The target is a DUF2249 domain-containing protein from Betaproteobacteria.

Target sequence: MNATTIDRIVVPTVPREQRHATIFARFDALAVGGAFEILNDHDPMPLYFQFDQLRAGQFTWDYLQRGPEEFLVRIGRTRAGAAAGAVENCGDDSTSGCACSGT

Starting nanobody, numbered sequentially along the chain: QVQLQESGGGLVQAGGSLRLSCTVSGRTFSDGYLGWFRQAAGKGREFVAAMRWSGDSTYHTDSVKGRFTISKDSAKNTMYLQMNSLKPEDTAVYYCAHLEITRGSVTGRATTNWGQGTQVTVSS

The two are predicted to dock like this:
């Protein structure tokens, strides 16, 4: 049993202005294949769209419970981000044309 | 895949009104969300409003509450954003988005389709 393998953020306990930074930092710290959960008192659907804009192709979003009082979402990482190199470079050259452009 | 087409954007003076439309083609929705997002020049895409397709639940960001109203016409597969009392800060490209929730063996998986966007410009 893996009862302790998935971290959960109880979003209402996080100060409102820190919520985005906390959630994205947790995601960026995941290994590929890893996941964490968020528990919220309303549908965090706007956050899904921010993931789709900022981490497109790198994540999954699964509703484990869809209200009415509690929304439980598992957010999984399917591909490495900035730390691994999918983005490094490009980042190896900040033109962002780095590895992609061959500079 | 679902295709989304926005229309209704344009130039309007501050205090004016516009109605945006998002027509959905492809498969019929049974459970999910349609929403409006906007992106001002040089900024990230910002949530504006959304509604659940199979019910009456609607959501609006605070800066548009009381001025913008989201609605749907299920017979036409169309979602609307009625924008009243427009301000120059509302100037942006407005995108329709569809969040589809696919029931799996254990969970509902979310995926997204985006429209092309329609420009709204509010002059002072």
């Amino acid at each position: 049993m893996n009862a302790t393998t998935i971290d959960r953020i109880v979003v209402p306990t996080v100060p409102r202005e820190q919520r985005h930074a906390t959630i994205f930092a947790r995601f960026d710290a995941l290994a590929v294949g890893g996941a964490f959960e968020i528990l919220n008192d309303h549908d965090p659907m706007p956050l899904y769209f921010q993931f789709d804009q900022l981490r497109a192709g790198q994540f999954t979003w699964d509703y484990l419970q869809r209200g009415p009082e509690e929304f439980l979402v598992r957010i999984g990482r399917t591909r490495a981000g900035a730390a691994a190199g999918a983005v490094e470079n490009c980042g190896d050259d900040s033109t962002s044309g780095c590895a992609c452009s061959g500079t | 895949q679902v295709q989304l087409q926005e229309s209704g954007g344009g130039l309007v003076q501050a205090g004016g009104s516009l109605r945006l439309s998002c027509t959905v083609s492809g498969r019929t929705f049974s459970d999910g969300y349609l929403g409006w997002f906007r992106q001002a020049a040089g900024k990230g895409r910002e949530f504006v409003a959304a509604m659940r397709w199979s019910g009456d639940s609607t959501y609006h960001t605070d800066s548009v509450k009381g001025r913008f109203t989201i609605s749907k016409d299920s017979a036409k597969n169309t979602m609307y954003l009625q924008m009243n009392s427009l301000k120059p800060e509302d100037t942006a490209v407005y995108y329709c988005a569809h969040l589809e929730i696919t029931r799996g063996s254990v969970t509902g998986r979310a995926t997204t389709n985006w429209g092309q966007g329609t420009q709204v410009t509010v002059s002072s």

Every structure and binding outcome below comes from prediction, and nothing was measured.

## Design 1: A110I

The first mutation was A110I, and predicted binding improved greatly. In CDR3, Ala110 had made a backbone hydrogen bond with target Trp61 and rested against that residue and Tyr48. Isoleucine kept all of this and also reached target Met45 and Tyr63, probably filling a hydrophobic pocket too large for a methyl group. The binder shifted, bringing its Tyr33 into contact with target Tyr63 and Arg66. This design became the current lead.

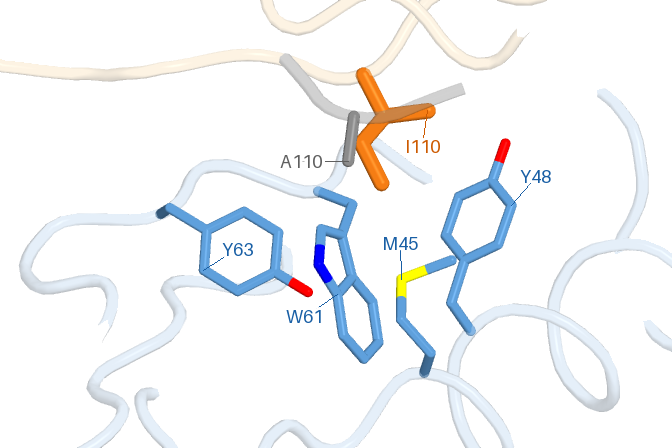
A110I, with the old side chain in gray, the new one in orange, and target Met45, Tyr48, Trp61 and Tyr63 in blue. These views use one predicted model apiece and draw its polar contacts as dashes; the discussion ignores those that don't recur across predictions.

## Design 2: L99Y

With L99Y, the binder was predicted to bind far less tightly than the current lead. Like the leucine, this CDR3 tyrosine lay against target Tyr48 and Phe49, and it added a hydrogen bond to Asp52. However, the binder moved and its Tyr33 lost hold of target Arg66, which may have outweighed the new bond. Leu99 stayed.

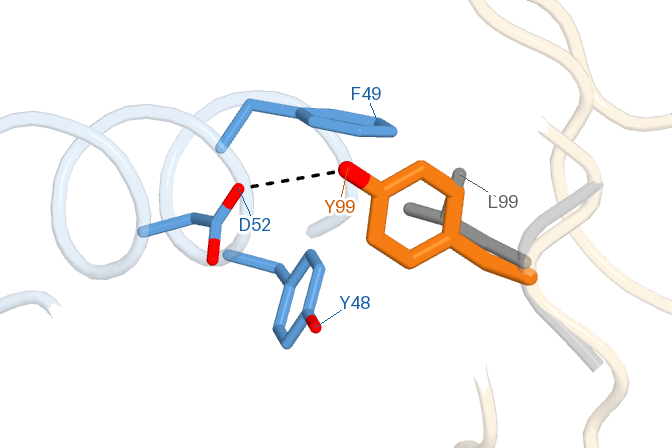
L99Y near target Tyr48, Phe49 and Asp52, with the old binder laid onto the new pose.

## Design 3: G32D

Given G32D, the binder was expected to bind the target better. Gly32 in CDR1 had only grazed target Arg66, and the aspartate made no lasting contact, so direct contacts do not explain the gain. Longer-range attraction to the arginine is one possibility. The current lead now carried G32D/A110I.

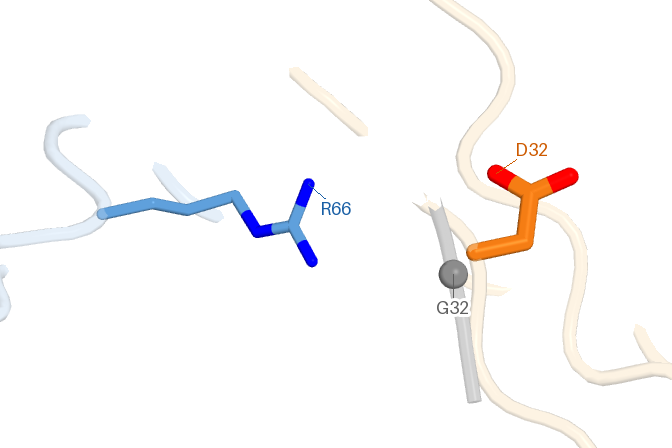
G32D shown with target Arg66.

## Design 4: L99Y with Asp32 present

Carrying L99Y, the binder formed a modelled interaction much weaker than that of the current lead. The ring again met target Tyr48 and Phe49, this time without bonding to Asp52. The pose shifted, separating binder Tyr33 from target Arg66 and binder Phe37 from target Phe49. The larger side chain seemed hard to accommodate in this setting, and it was dropped.

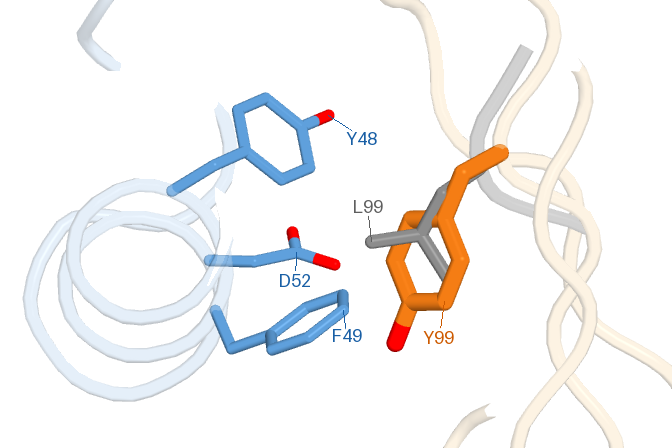
L99Y with target Tyr48, Phe49 and Asp52, the old binder superposed on the new pose.

## Design 5: I110L

Compared with the current lead, the I110L binder showed a loss of predicted affinity. Leucine kept the backbone bond and the packing against target Met45, Tyr48 and Trp61, but both it and binder Ile101 lost contact with target Tyr63. Since leucine and isoleucine are the same size, the position of the branch probably mattered. Ile110 was retained.

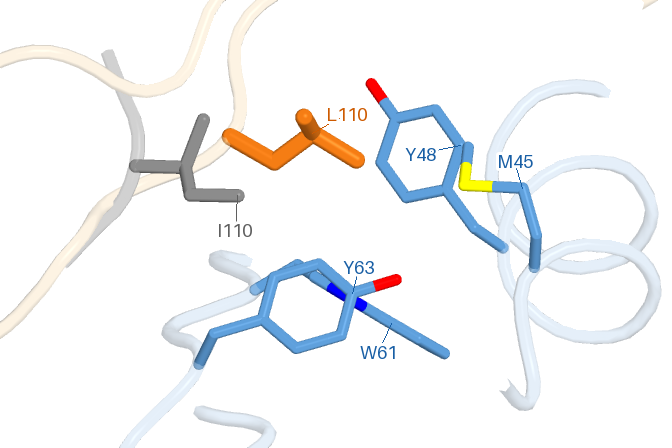
I110L among target Met45, Tyr48, Trp61 and Tyr63.

## Design 6: D31L

Bearing D31L, the binder was computed to bind much less strongly. Asp31 in CDR1 had held target Arg66 through a salt bridge and a backbone hydrogen bond. Leucine cannot pair with that charge, which is a plausible cause, but the mutant could not be placed reliably on the target. The current lead was unchanged.

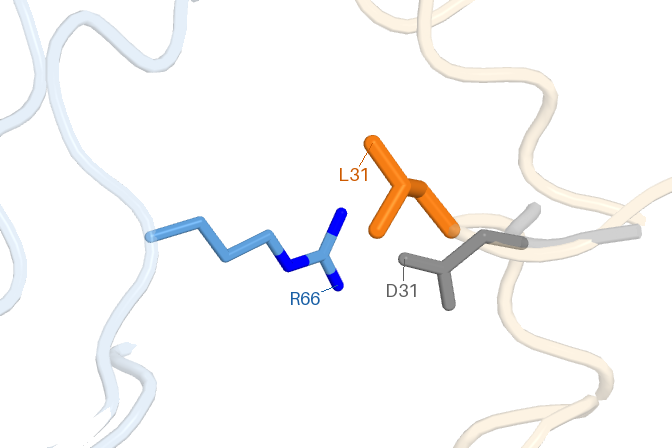
D31L shown with target Arg66.

## Design 7: R52Q

Here the mutation was R52Q, and predicted binding worsened sharply. Arg52 in CDR2 had sat close to target Arg66, so removing a like charge might have seemed helpful. Yet glutamine hardly touched that arginine, and binder Tyr33 lost its hydrogen bond and packing there. Other contacts formed elsewhere, leaving the size of the loss poorly explained. Arg52 stayed.

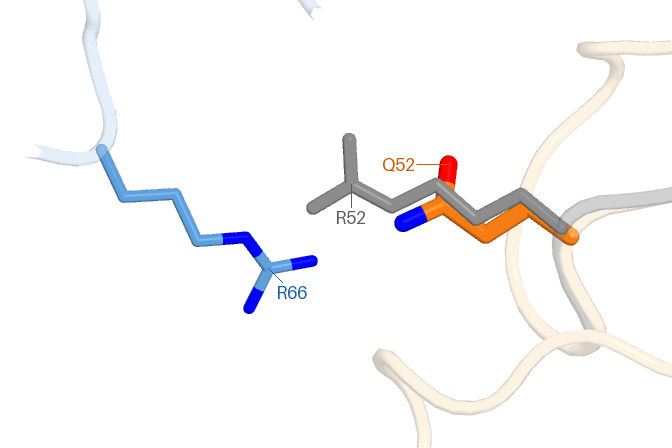
R52Q near target Arg66, with the old binder laid onto the new pose.

## Design 8: G108T

With G108T, the binder appeared in the prediction to bind far less tightly. Gly108 in CDR3 had paired its backbone with that of target Tyr63. A β-branched residue may have disturbed this pairing, although no trustworthy complex emerged to show it. The mutation was not kept.

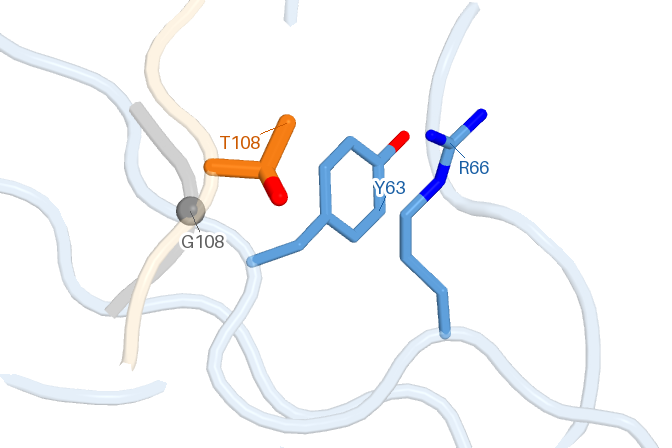
G108T shown with target Tyr63 and Arg66.

## Design 9: G108S

Given G108S, the binder was expected to bind worse than the current lead. Serine preserved the backbone bond to target Tyr63, while binder Arg45 gained a salt bridge to target Asp52 and binder Thr112 a hydrogen bond to target Tyr48. These contacts do not account for the loss, which was milder than with threonine. Glycine remained.

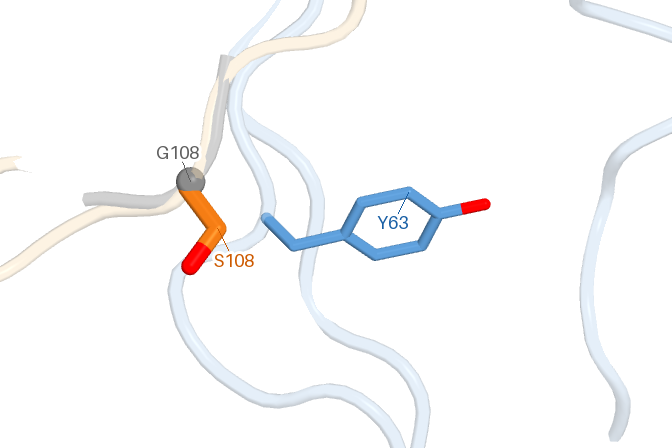
G108S beside target Tyr63.

## Design 10: Y33V

Carrying Y33V, the binder had a far weaker predicted interaction than the current lead. Tyr33 in CDR1 had hydrogen-bonded to target Asp43, Tyr63 and Arg66 while leaning on Met45 and Arg66. Valine has neither the reach nor the hydroxyl for this, which may be why no convincing binding mode was found. Tyr33 was kept.

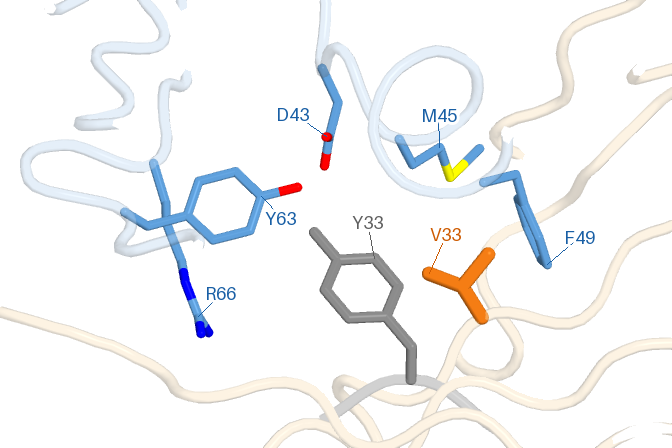
Y33V with target Asp43, Met45, Phe49, Tyr63 and Arg66.

## Design 11: Y33S/I101L/I110E

Relative to the current lead, Y33S/I101L/I110E brought a large loss of predicted affinity. It removed the binder's Tyr33 ring, reshaped a CDR3 residue that had touched target Tyr63 and Arg66, and put a charge where Ile110 had filled the hydrophobic pocket. Burying a carboxylate is usually costly, but the pose was uncertain and no single mutation can be blamed. All three were discarded.

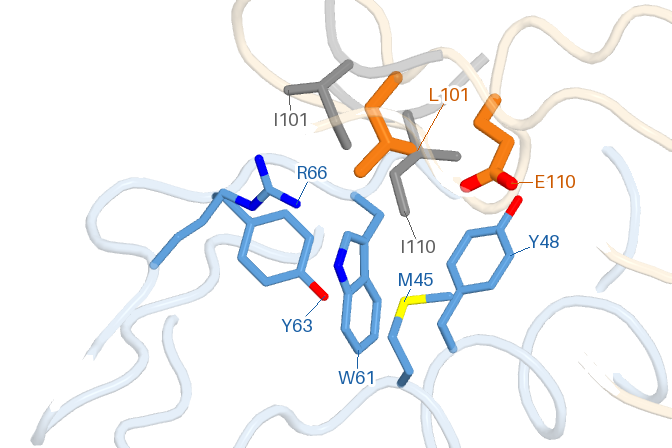
I110E and I101L with target Met45, Tyr48, Trp61, Tyr63 and Arg66, the variant laid onto the earlier design's pose.

## Design 12: L99Y/V106K/I110L

Bearing L99Y/V106K/I110L, the binder was computed to bind more strongly. Tyr99 reached target Met45 as well as Tyr48 and Phe49, and Leu110 kept all of the isoleucine's contacts, including target Tyr63. Also in CDR3, Val106 had brushed target Leu64, and lysine only skimmed Tyr63 and Arg66. Framework Phe37 gained contacts with target Asp52 and Gln53, and framework Glu46 with Gln53, while binder Asp31 and Tyr33 gave up their polar bonds to target Arg66.

L99Y and I110L had each been harmful alone, so the mutations may have accommodated one another. V106K was never tried separately, and the credit cannot be divided. This design became the current lead.

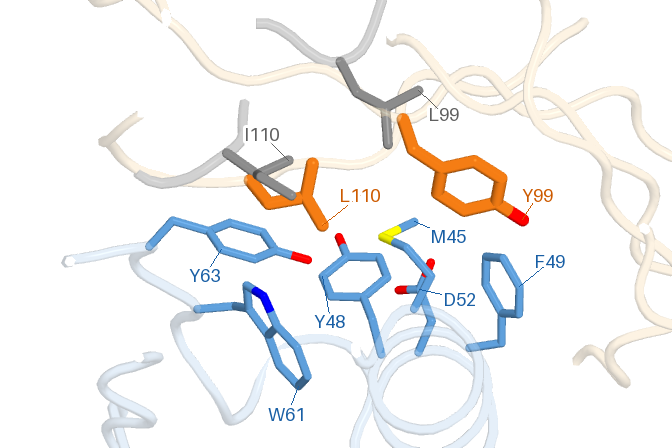
I110L and L99Y among target Met45, Tyr48, Phe49, Asp52, Trp61 and Tyr63.

## Design 13: Y59S/I101L/T112S

Next came Y59S/I101L/T112S, and predicted binding worsened greatly. Tyr59 in CDR2 had covered target Pro46 and Phe49, whereas serine scarcely reached Pro46. Thr112 in CDR3 had hydrogen-bonded to target Tyr48 and Asp52, and serine lost those bonds. Binder Leu101 kept the contact with target Arg66 and added Tyr63, and CDR1 regained bonds to Arg66. The serines are the likelier culprits, though neither was isolated. The current lead stood.

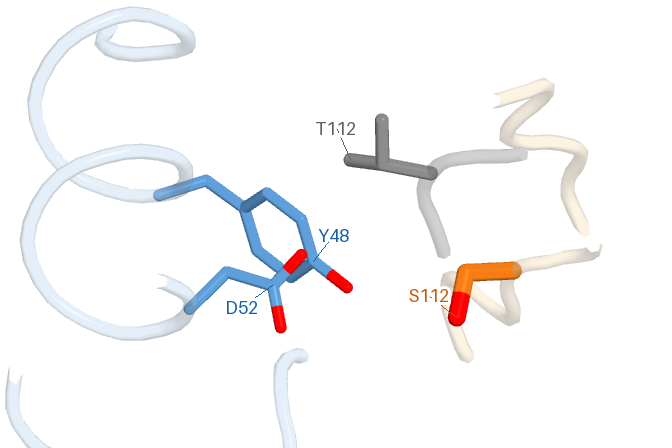
T112S beside target Tyr48 and Asp52.

## Design 14: L110F

With L110F, the binder was predicted to bind much less tightly. Phenylalanine touched the same pocket residues as leucine, but the backbone bond to target Trp61 disappeared, as did the one between binder Thr112 and target Tyr48. The ring was probably too bulky to let CDR3 lie close. Leu110 stayed.

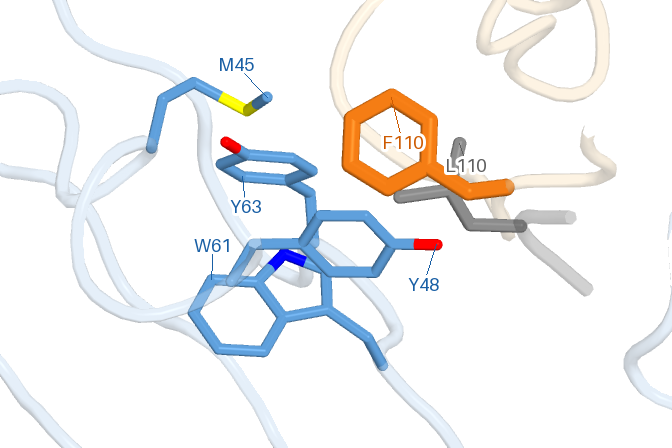
L110F among target Met45, Tyr48, Trp61 and Tyr63, with the old binder laid onto the new pose.

## Design 15: G108Y

Given G108Y, the binder was expected to bind about as well as the current lead. Tyrosine preserved the backbone bond to target Tyr63 and added packing against Arg66, while binder Thr107 lost its contact with target Tyr63. Gains and losses may have cancelled. Glycine was thus not indispensable, at least in this background, but the mutation was not adopted.

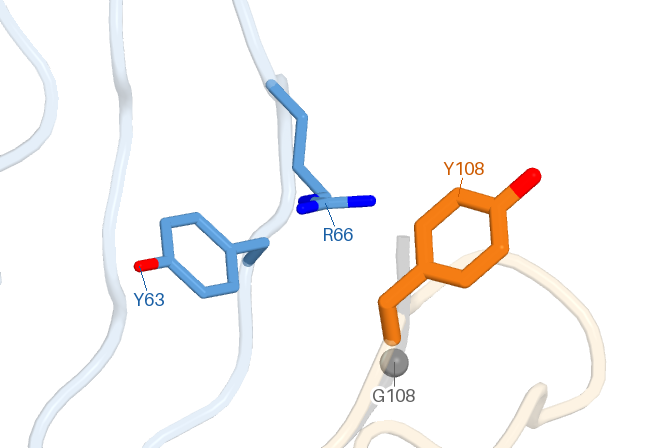
G108Y beside target Tyr63 and Arg66.

## Design 16: Y59F

Carrying Y59F, the binder formed a modelled interaction that roughly matched that of the current lead. Phenylalanine covered target Pro46 and Phe49 as tyrosine had, suggesting that the ring did the work on this nonpolar patch and the hydroxyl added little. Tyr59 was retained.

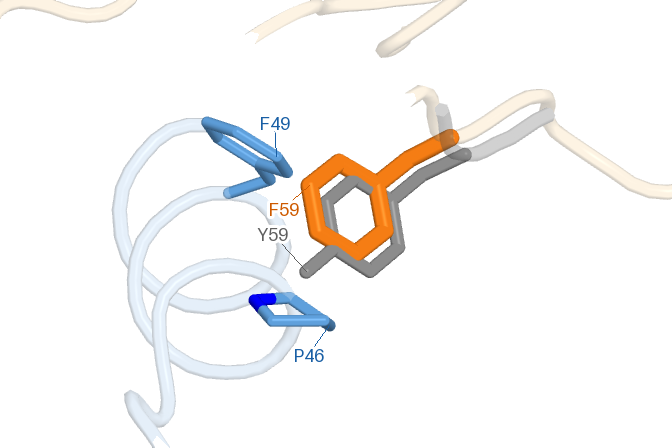
Y59F against target Pro46 and Phe49.

## Design 17: L110V

Against the current lead, the L110V binder showed a drop in predicted affinity. Valine kept the backbone bond and still touched target Tyr48, Trp61 and Tyr63, but it fell short of Met45, and the binder shifted. The shorter side chain apparently underfilled the pocket, and it was not kept.

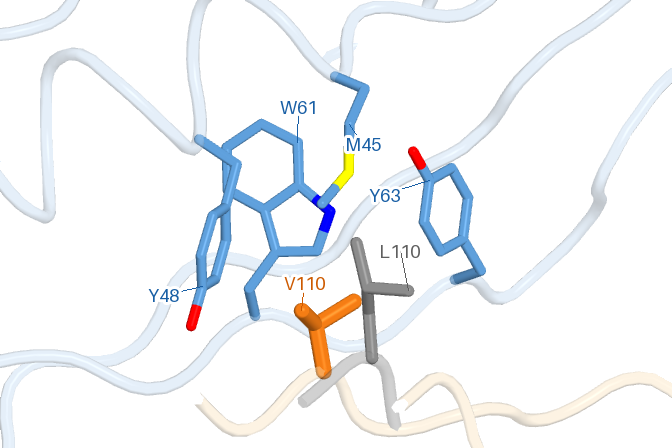
L110V with target Met45, Tyr48, Trp61 and Tyr63.

## Design 18: L110A

Bearing L110A, the binder was computed to bind far less strongly. This return to the starting residue preserved the backbone bond to target Trp61 but gave up both Met45 and Tyr63. The penalty exceeded that for valine, consistent with a still emptier pocket. Leucine remained.

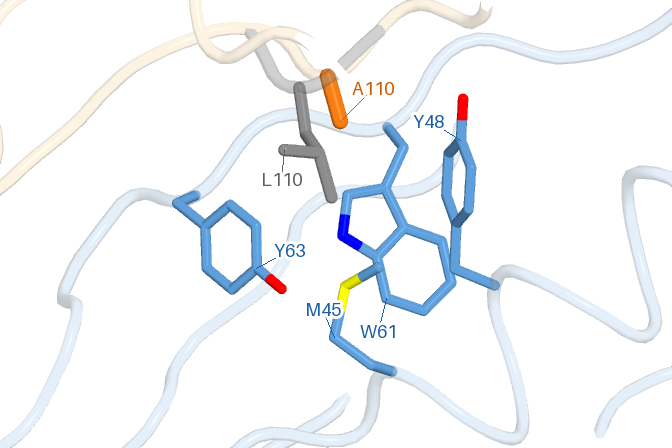
L110A with target Met45, Tyr48, Trp61 and Tyr63.

## Design 19: A50G

The mutation here was A50G, and predicted binding worsened. Ala50 in CDR2 had sat against target Phe49, which glycine hardly reached. Losing the methyl group probably loosened the packing, and greater backbone flexibility may have contributed. Ala50 was kept.

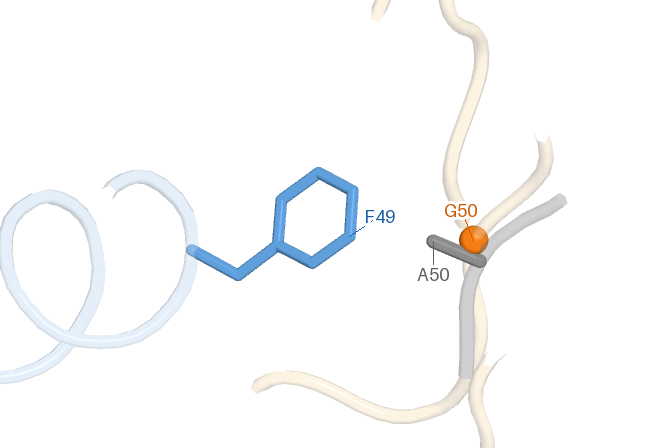
A50G beside target Phe49.

## The resulting design and what the target wants

The best design overall was design 12, carrying G32D/L99Y/V106K/A110L relative to the starting nanobody. It was predicted to bind far better than the start, with a confidently modelled interface.

Final sequence: QVQLQESGGGLVQAGGSLRLSCTVSGRTFSDDYLGWFRQAAGKGREFVAAMRWSGDSTYHTDSVKGRFTISKDSAKNTMYLQMNSLKPEDTAVYYCAHYEITRGSKTGRLTTNWGQGTQVTVSS

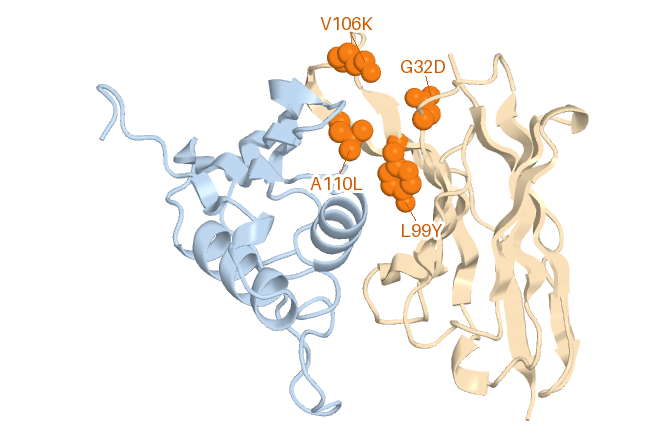
The final complex, with the target in pale blue, the binder in pale orange, and the side chains that differ from the start as orange spheres.

The predictions favor a CDR3 whose backbone pairs with the target's strand, at Tyr63 through binder position 108 and at Trp61 through position 110. The clearest preference is for a large aliphatic side chain at 110, spanning target Met45, Tyr48, Trp61 and Tyr63. Isoleucine beat leucine in the only direct comparison, while leucine served in the best design. Alanine and valine appear too small, and phenylalanine too large.

Over the target's helix, the predictions favor nonpolar cover for Met45, Pro46 and Phe49. On the binder this means Tyr33, Phe47, Ala50, an aromatic ring at 59, and leucine or tyrosine at 99, with tyrosine succeeding only alongside Lys106 and Leu110. Around this core, binder Thr112 hydrogen-bonded to target Tyr48 and Asp52, and binder Arg109 paired with target Asp62, though neither was mutated alone.

Near target Arg66, the predictions favored aspartates at binder positions 31 and 32, although the best design did without the Asp31 salt bridge. They argue against trimming binder Tyr33 or Ala50, placing serine or threonine at 108, and swapping binder Arg52 for glutamine merely because it lies near a like charge. These preferences can depend on the surrounding residues, since two mutations that lowered predicted binding alone both ended up in the best design.